# Designing a minibinder against dihydrofolate reductase

The target is dihydrofolate reductase, the enzyme that reduces dihydrofolate to tetrahydrofolate.

Target sequence: MNISLIAAISKNLVIGYKNKIPWYLPEDLKWFKQKTINKNIIMGRLTWESIKKKPLPMRKNIVISSNEIKQEGIIWADSISNAIISAQYNQEIMIIGGAKIYKEMLFYANKLYLTHIDIDIVGDAYFPEYKLYPYWKTLFRKKNTKNKMNPYNYSFEILSR

Starting binder: MRVVTEEEAAAVNALLASVFSRKGGRANEADKELARKLYEIFELLDDDDHLAYLSFFSEVIKQ

The target site is mostly loops, around Y17–Y24, K52–R59 and K148–Y152, with helical residues such as L29, K33 and I51 alongside. None of these binders has been made or assayed; all structures and outcomes are computed.

Each design makes one substitution in the current lead, which is initially the starting binder.

## 1. Y53W

Does binding rise after Y53W? No, it is predicted to fall. In binder helix 3, Y53 rests against target I21, W23, Y24 and L29 and hydrogen-bonds to the W23 backbone. Tryptophan loses that bond and the L29 contact, probably outweighing a new hydrogen bond between binder N13 and target Y152.

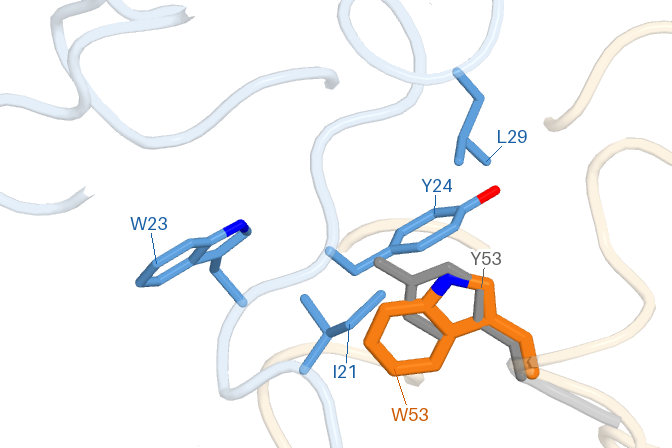
Y53W beside target I21, W23, Y24 and L29, with the old side chain gray, the new one orange and target residues blue. Only one of the repeated predictions is pictured each time, with dashes for its possible hydrogen bonds; the text follows the consensus of the predictions, so the two can differ.

## 2. N13D

Is N13D a favourable change? No, it is predicted to be highly unfavourable. In binder helix 1, N13 hydrogen-bonds to the backbone of target Y24 and touches Y24 and P151. The variant cannot be placed reliably, so its contacts are unknown. Aspartate lacks the amide hydrogens that this bond may require.

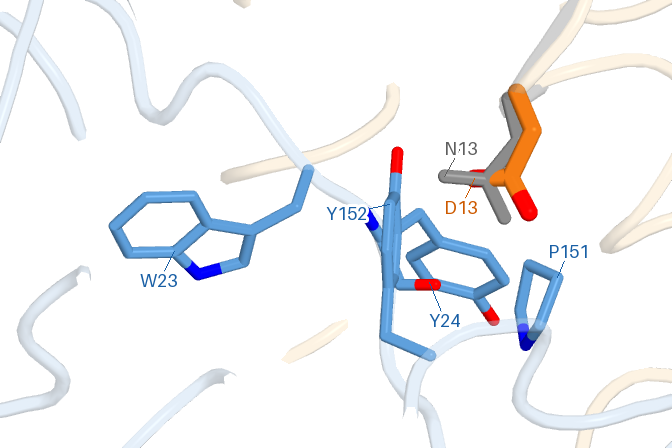
N13D laid onto the earlier design's pose, with target W23, Y24, P151 and Y152.

## 3. A52P

How does A52P affect complex formation? It is predicted to make little difference, and is not kept. In binder helix 3, A52 only grazes target I21, S50 and I51, while proline sits against both isoleucines. Contact with target K52 shifts from binder S55 to L51, with no evident net benefit.

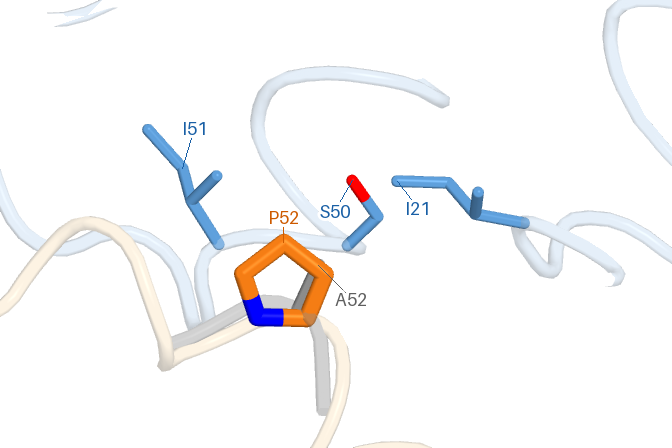
A52P with target I21, S50 and I51.

## 4. N13I

Does N13I damage binding? It does; predicted binding suffers. Isoleucine still touches target Y24 and P151 but loses the backbone hydrogen bond, and binder Y53 stops packing against target I21 and W23. Together with N13D, this suggests that the amide itself matters.

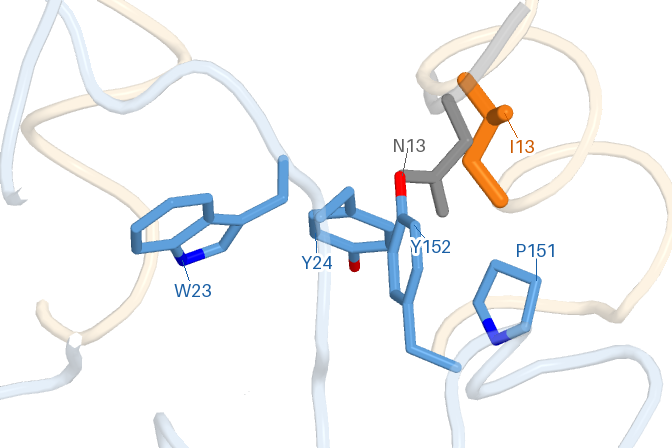
N13I with target W23, Y24, P151 and Y152.

## 5. A9Q

Does A9Q leave affinity intact? No, computed affinity drops sharply. In binder helix 1, A9 lies against target Y24 and M149. Glutamine also reaches target P26, but binder D49 and S55 lose touch with target K33 and K52, respectively. The larger, polar side chain may disturb how the binder sits.

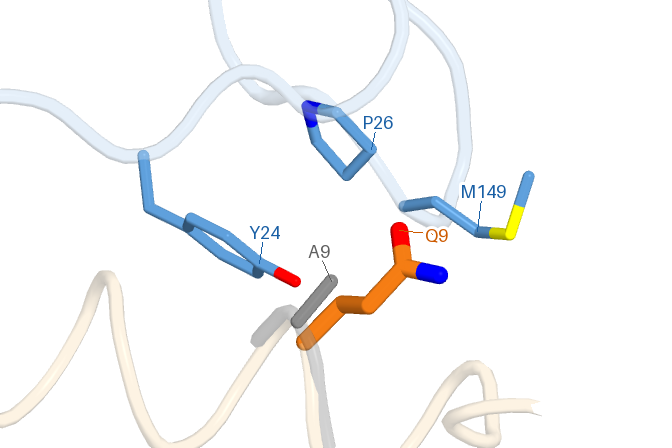
A9Q with target Y24, P26 and M149.

## 6. F20V

Does binding rise after F20V? No, modelled binding falls. At this position in binder helix 1, both residues meet target Y17, K20 and P22, although binder S55 loses target K52. The short valine may cover the same patch less fully.

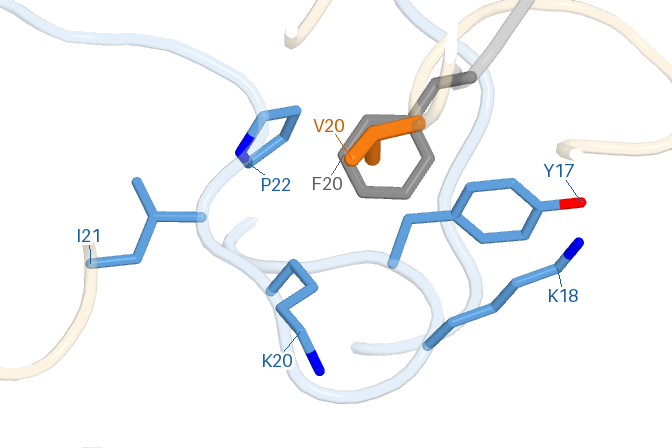
F20V with target Y17, K18, K20, I21 and P22.

## 7. D49T

Would you call D49T favourable? Yes, it is predicted to be, and this design becomes the current lead. In binder helix 3, D49 touches target K33 and forms a salt bridge with R59. Threonine gives up the bridge, keeps K33 and adds target L29. Binder D48 now pairs with target K33 and R59, and binder N13 hydrogen-bonds to target Y152. Threonine plausibly supplies nonpolar contact while its neighbour takes over the charge pairing.

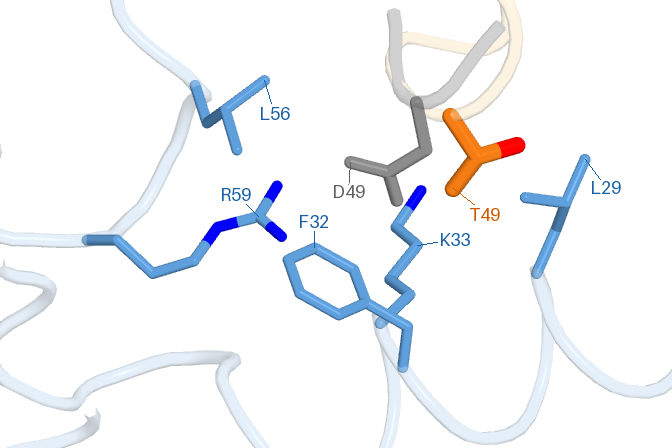
D49T with target L29, F32, K33, L56 and R59.

## 8. A52P

With binder T49 in place, how does A52P affect complex formation? The prediction is again about the same, so alanine stays. Proline settles against target I21 and I51, and binder S55 hydrogen-bonds to the target S50 backbone. However, binder D48 trades its salt bridges with target K33 and R59 for one with K54. The gains and losses may cancel.

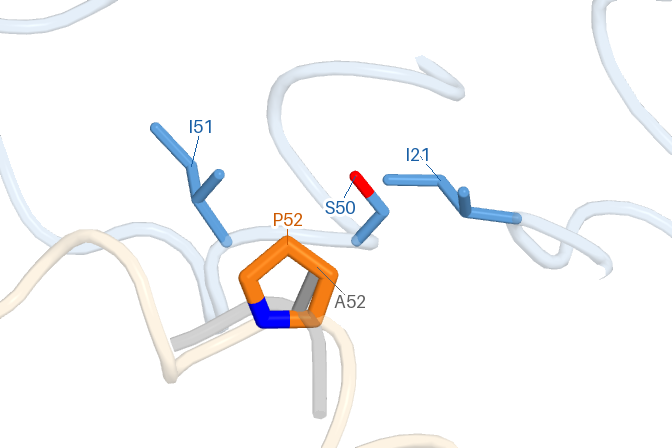
A52P with target I21, S50 and I51.

## 9. Y53W

Does Y53W damage binding in the current lead? It does; binding is expected to weaken. Tryptophan again loses the backbone bond to target W23 and the contact with L29. A larger ring apparently cannot make up for them.

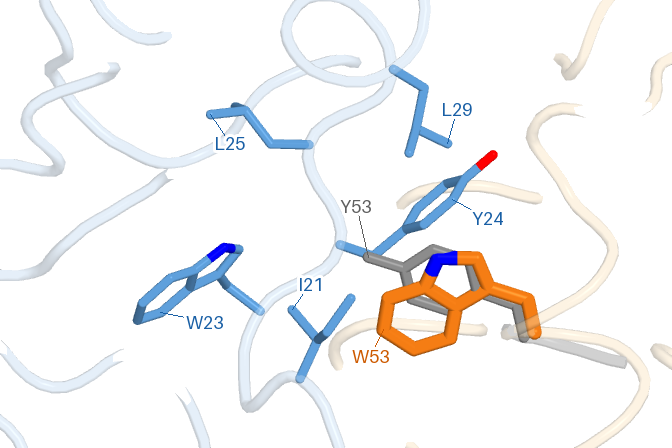
Y53W with target I21, W23, Y24, L25 and L29.

## 10. L16M

Does L16M preserve affinity? No, predicted affinity drops steeply. In binder helix 1, L16 spans target P22, W23 and Y24, whereas methionine meets only W23. Binder D48 also loses its bridge to target K33, and binder Y53 loses target I21. Branched leucine may fit this loop better than flexible methionine does.

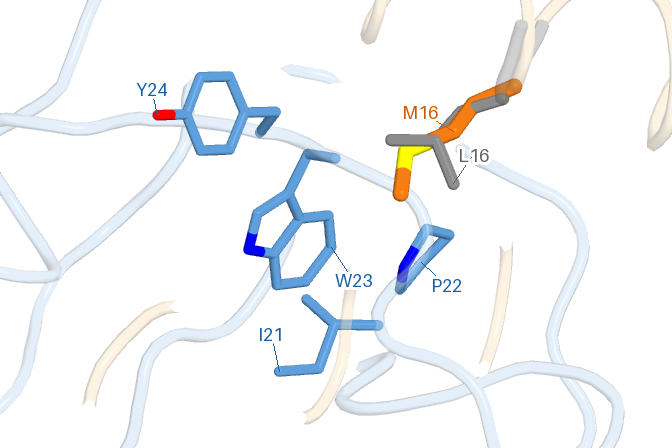
L16M with target I21, P22, W23 and Y24.

## 11. D48M

Does binding rise after D48M? No, it is predicted to stay flat, and aspartate is retained. In binder helix 3, methionine forfeits the salt bridges to target K33 and R59, keeps P57 and adds K54. Among other shifts, the backbone of binder G24 bonds to target K18. The bridges therefore seem replaceable.

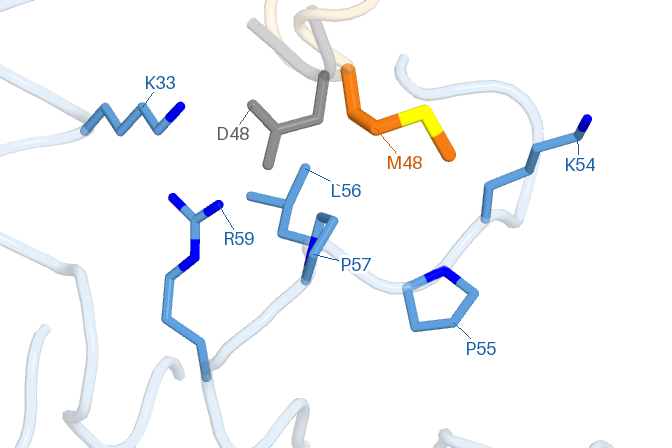
D48M with target K33, K54, P55, L56, P57 and R59.

## 12. E6P

Is E6P a favourable change? No, it is computed to be unfavourable. Both residues touch target K148 and M149, but binder L16 loses target Y24. Proline restricts the backbone and might alter the placement of binder helix 1, where it sits.

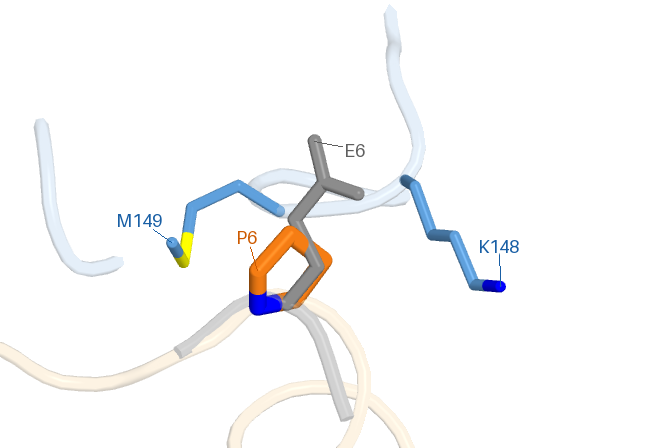
E6P with target K148 and M149.

## 13. Y53M

What does Y53M do to complex formation? Formation is predicted to be disfavoured. Methionine retains only target Y24, losing I21, L29 and W23 along with the backbone bond. New contacts from binder L54 and S55 to target lysines evidently do not compensate. As with tryptophan, losing tyrosine's hydroxyl and fit is the likely cost.

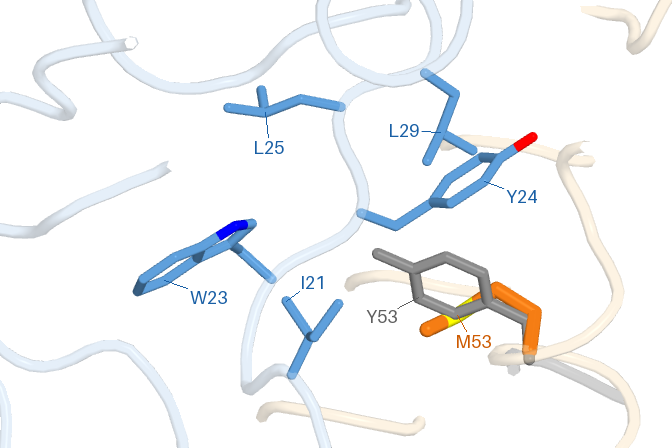
Y53M with target I21, W23, Y24, L25 and L29.

## 14. F20M

Does F20M damage binding? It doesn't; modelled binding is stable, though the substitution is not kept. Methionine meets target Y17, K20 and P22 just as phenylalanine does, suggesting that this patch does not require an aromatic ring.

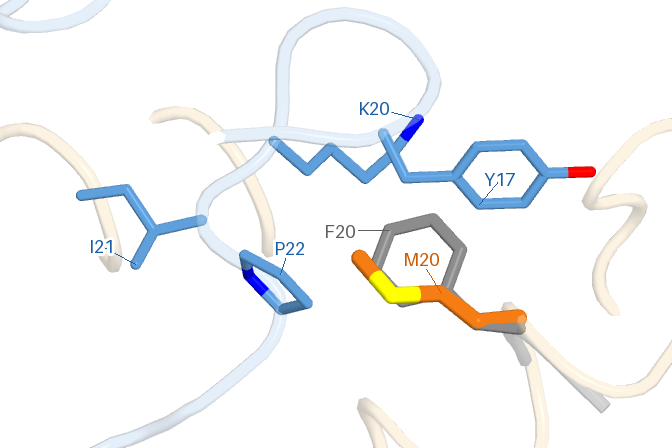
F20M with target Y17, K20, I21 and P22.

## 15. F20L

Does F20L leave affinity unchanged? No, predicted affinity increases, and F20L joins D49T in the current lead. Leucine keeps target Y17, K20 and P22 and adds K18, which also hydrogen-bonds to the backbones of binder L20 and R22. Binder L16 and Y53 lose some packing. Longer than valine and more compact than phenylalanine or methionine, leucine may fill the patch while letting the backbone approach.

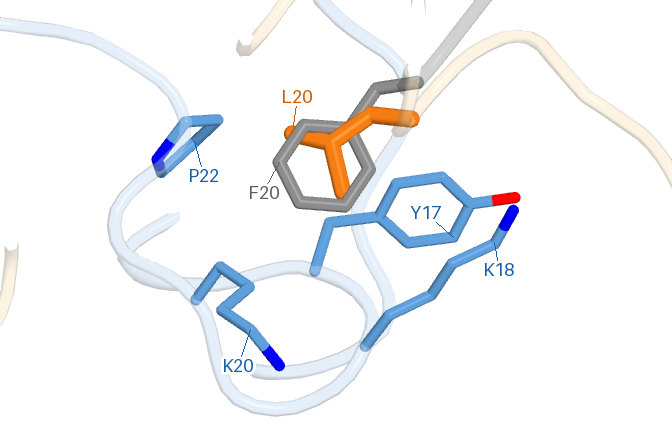
F20L with target Y17, K18, K20 and P22.

## 16. V3D

Does binding rise after V3D? Yes, it is predicted to rise, and the current lead takes on V3D. Neither residue at this binder loop position contacts the target consistently. Binder V4 regains contact with target Y24, and binder Y39 its hydrogen bond to target K52, both seen in the starting design. The contacts do not explain how V3D brings this about.

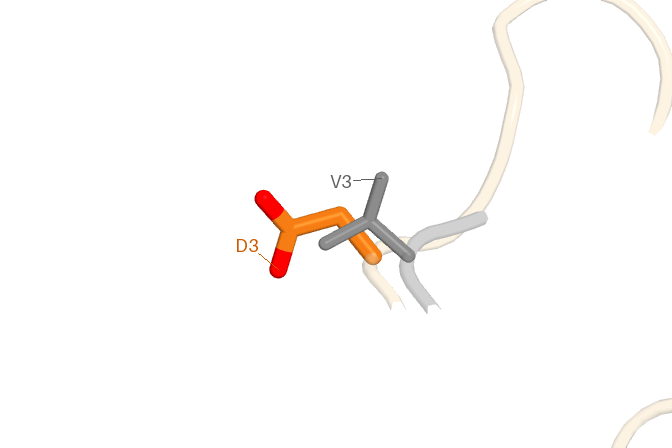
V3D, with no target residue close enough to be drawn.

## 17. V4P

Would you call V4P favourable? No, it is predicted to be strongly unfavourable. Binder loop residue V4 leans on target Y24. Proline keeps that contact and adds target P26, while binder D3 gains a salt bridge to target K30. These gains do not explain the result; backbone restriction is one possible cause.

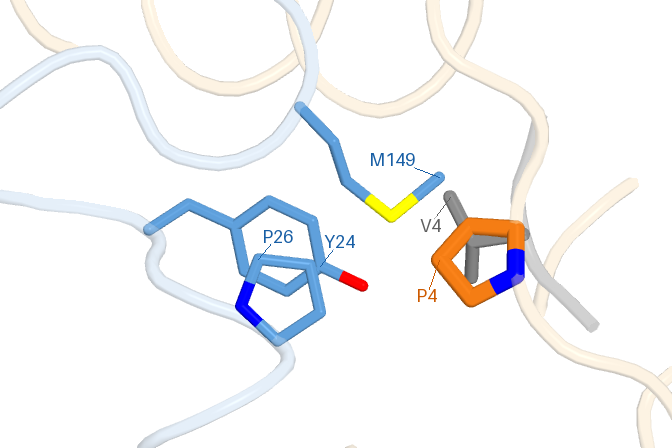
V4P with target Y24, P26 and M149.

## What this target wants

The best design combines V3D, F20L and D49T. It is predicted to bind far better than the starting binder, with a confidently modelled interface.

Final binder: MRDVTEEEAAAVNALLASVLSRKGGRANEADKELARKLYEIFELLDDDTHLAYLSFFSEVIKQ

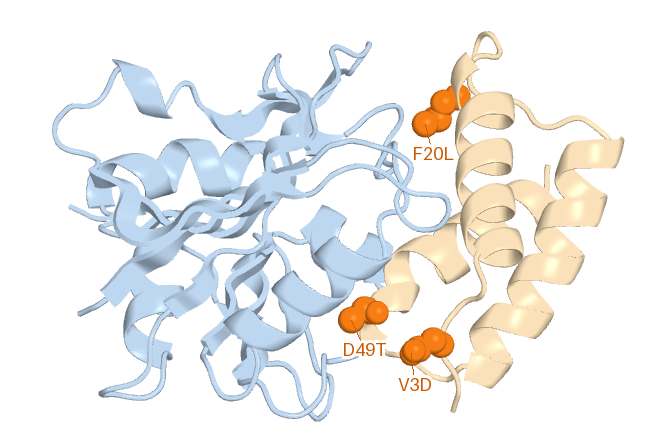
The final complex, with the target pale blue, the binder pale orange and side chains that differ from the start as orange spheres.

The interface centres on target Y24, which meets binder V4, A9, V12, N13, F42, H50 and Y53. The predictions favour binder N13 and Y53, whose amide and hydroxyl suit hydrogen bonding to the backbone of that target loop. Elsewhere on the binder, they favour a small alanine at 9, leucines at 16 and 20, threonine at 49 and, apparently indirectly, aspartate at 3. Binder position 48 accepts aspartate or methionine, and 52 accepts alanine or proline.

The predictions argue against proline at binder positions 4 and 6, glutamine at 9, methionine at 16, valine at 20 and every replacement tried at 13 and 53. They favour well-fitted side chains and hydrogen bonds involving the backbone over simply adding contacts.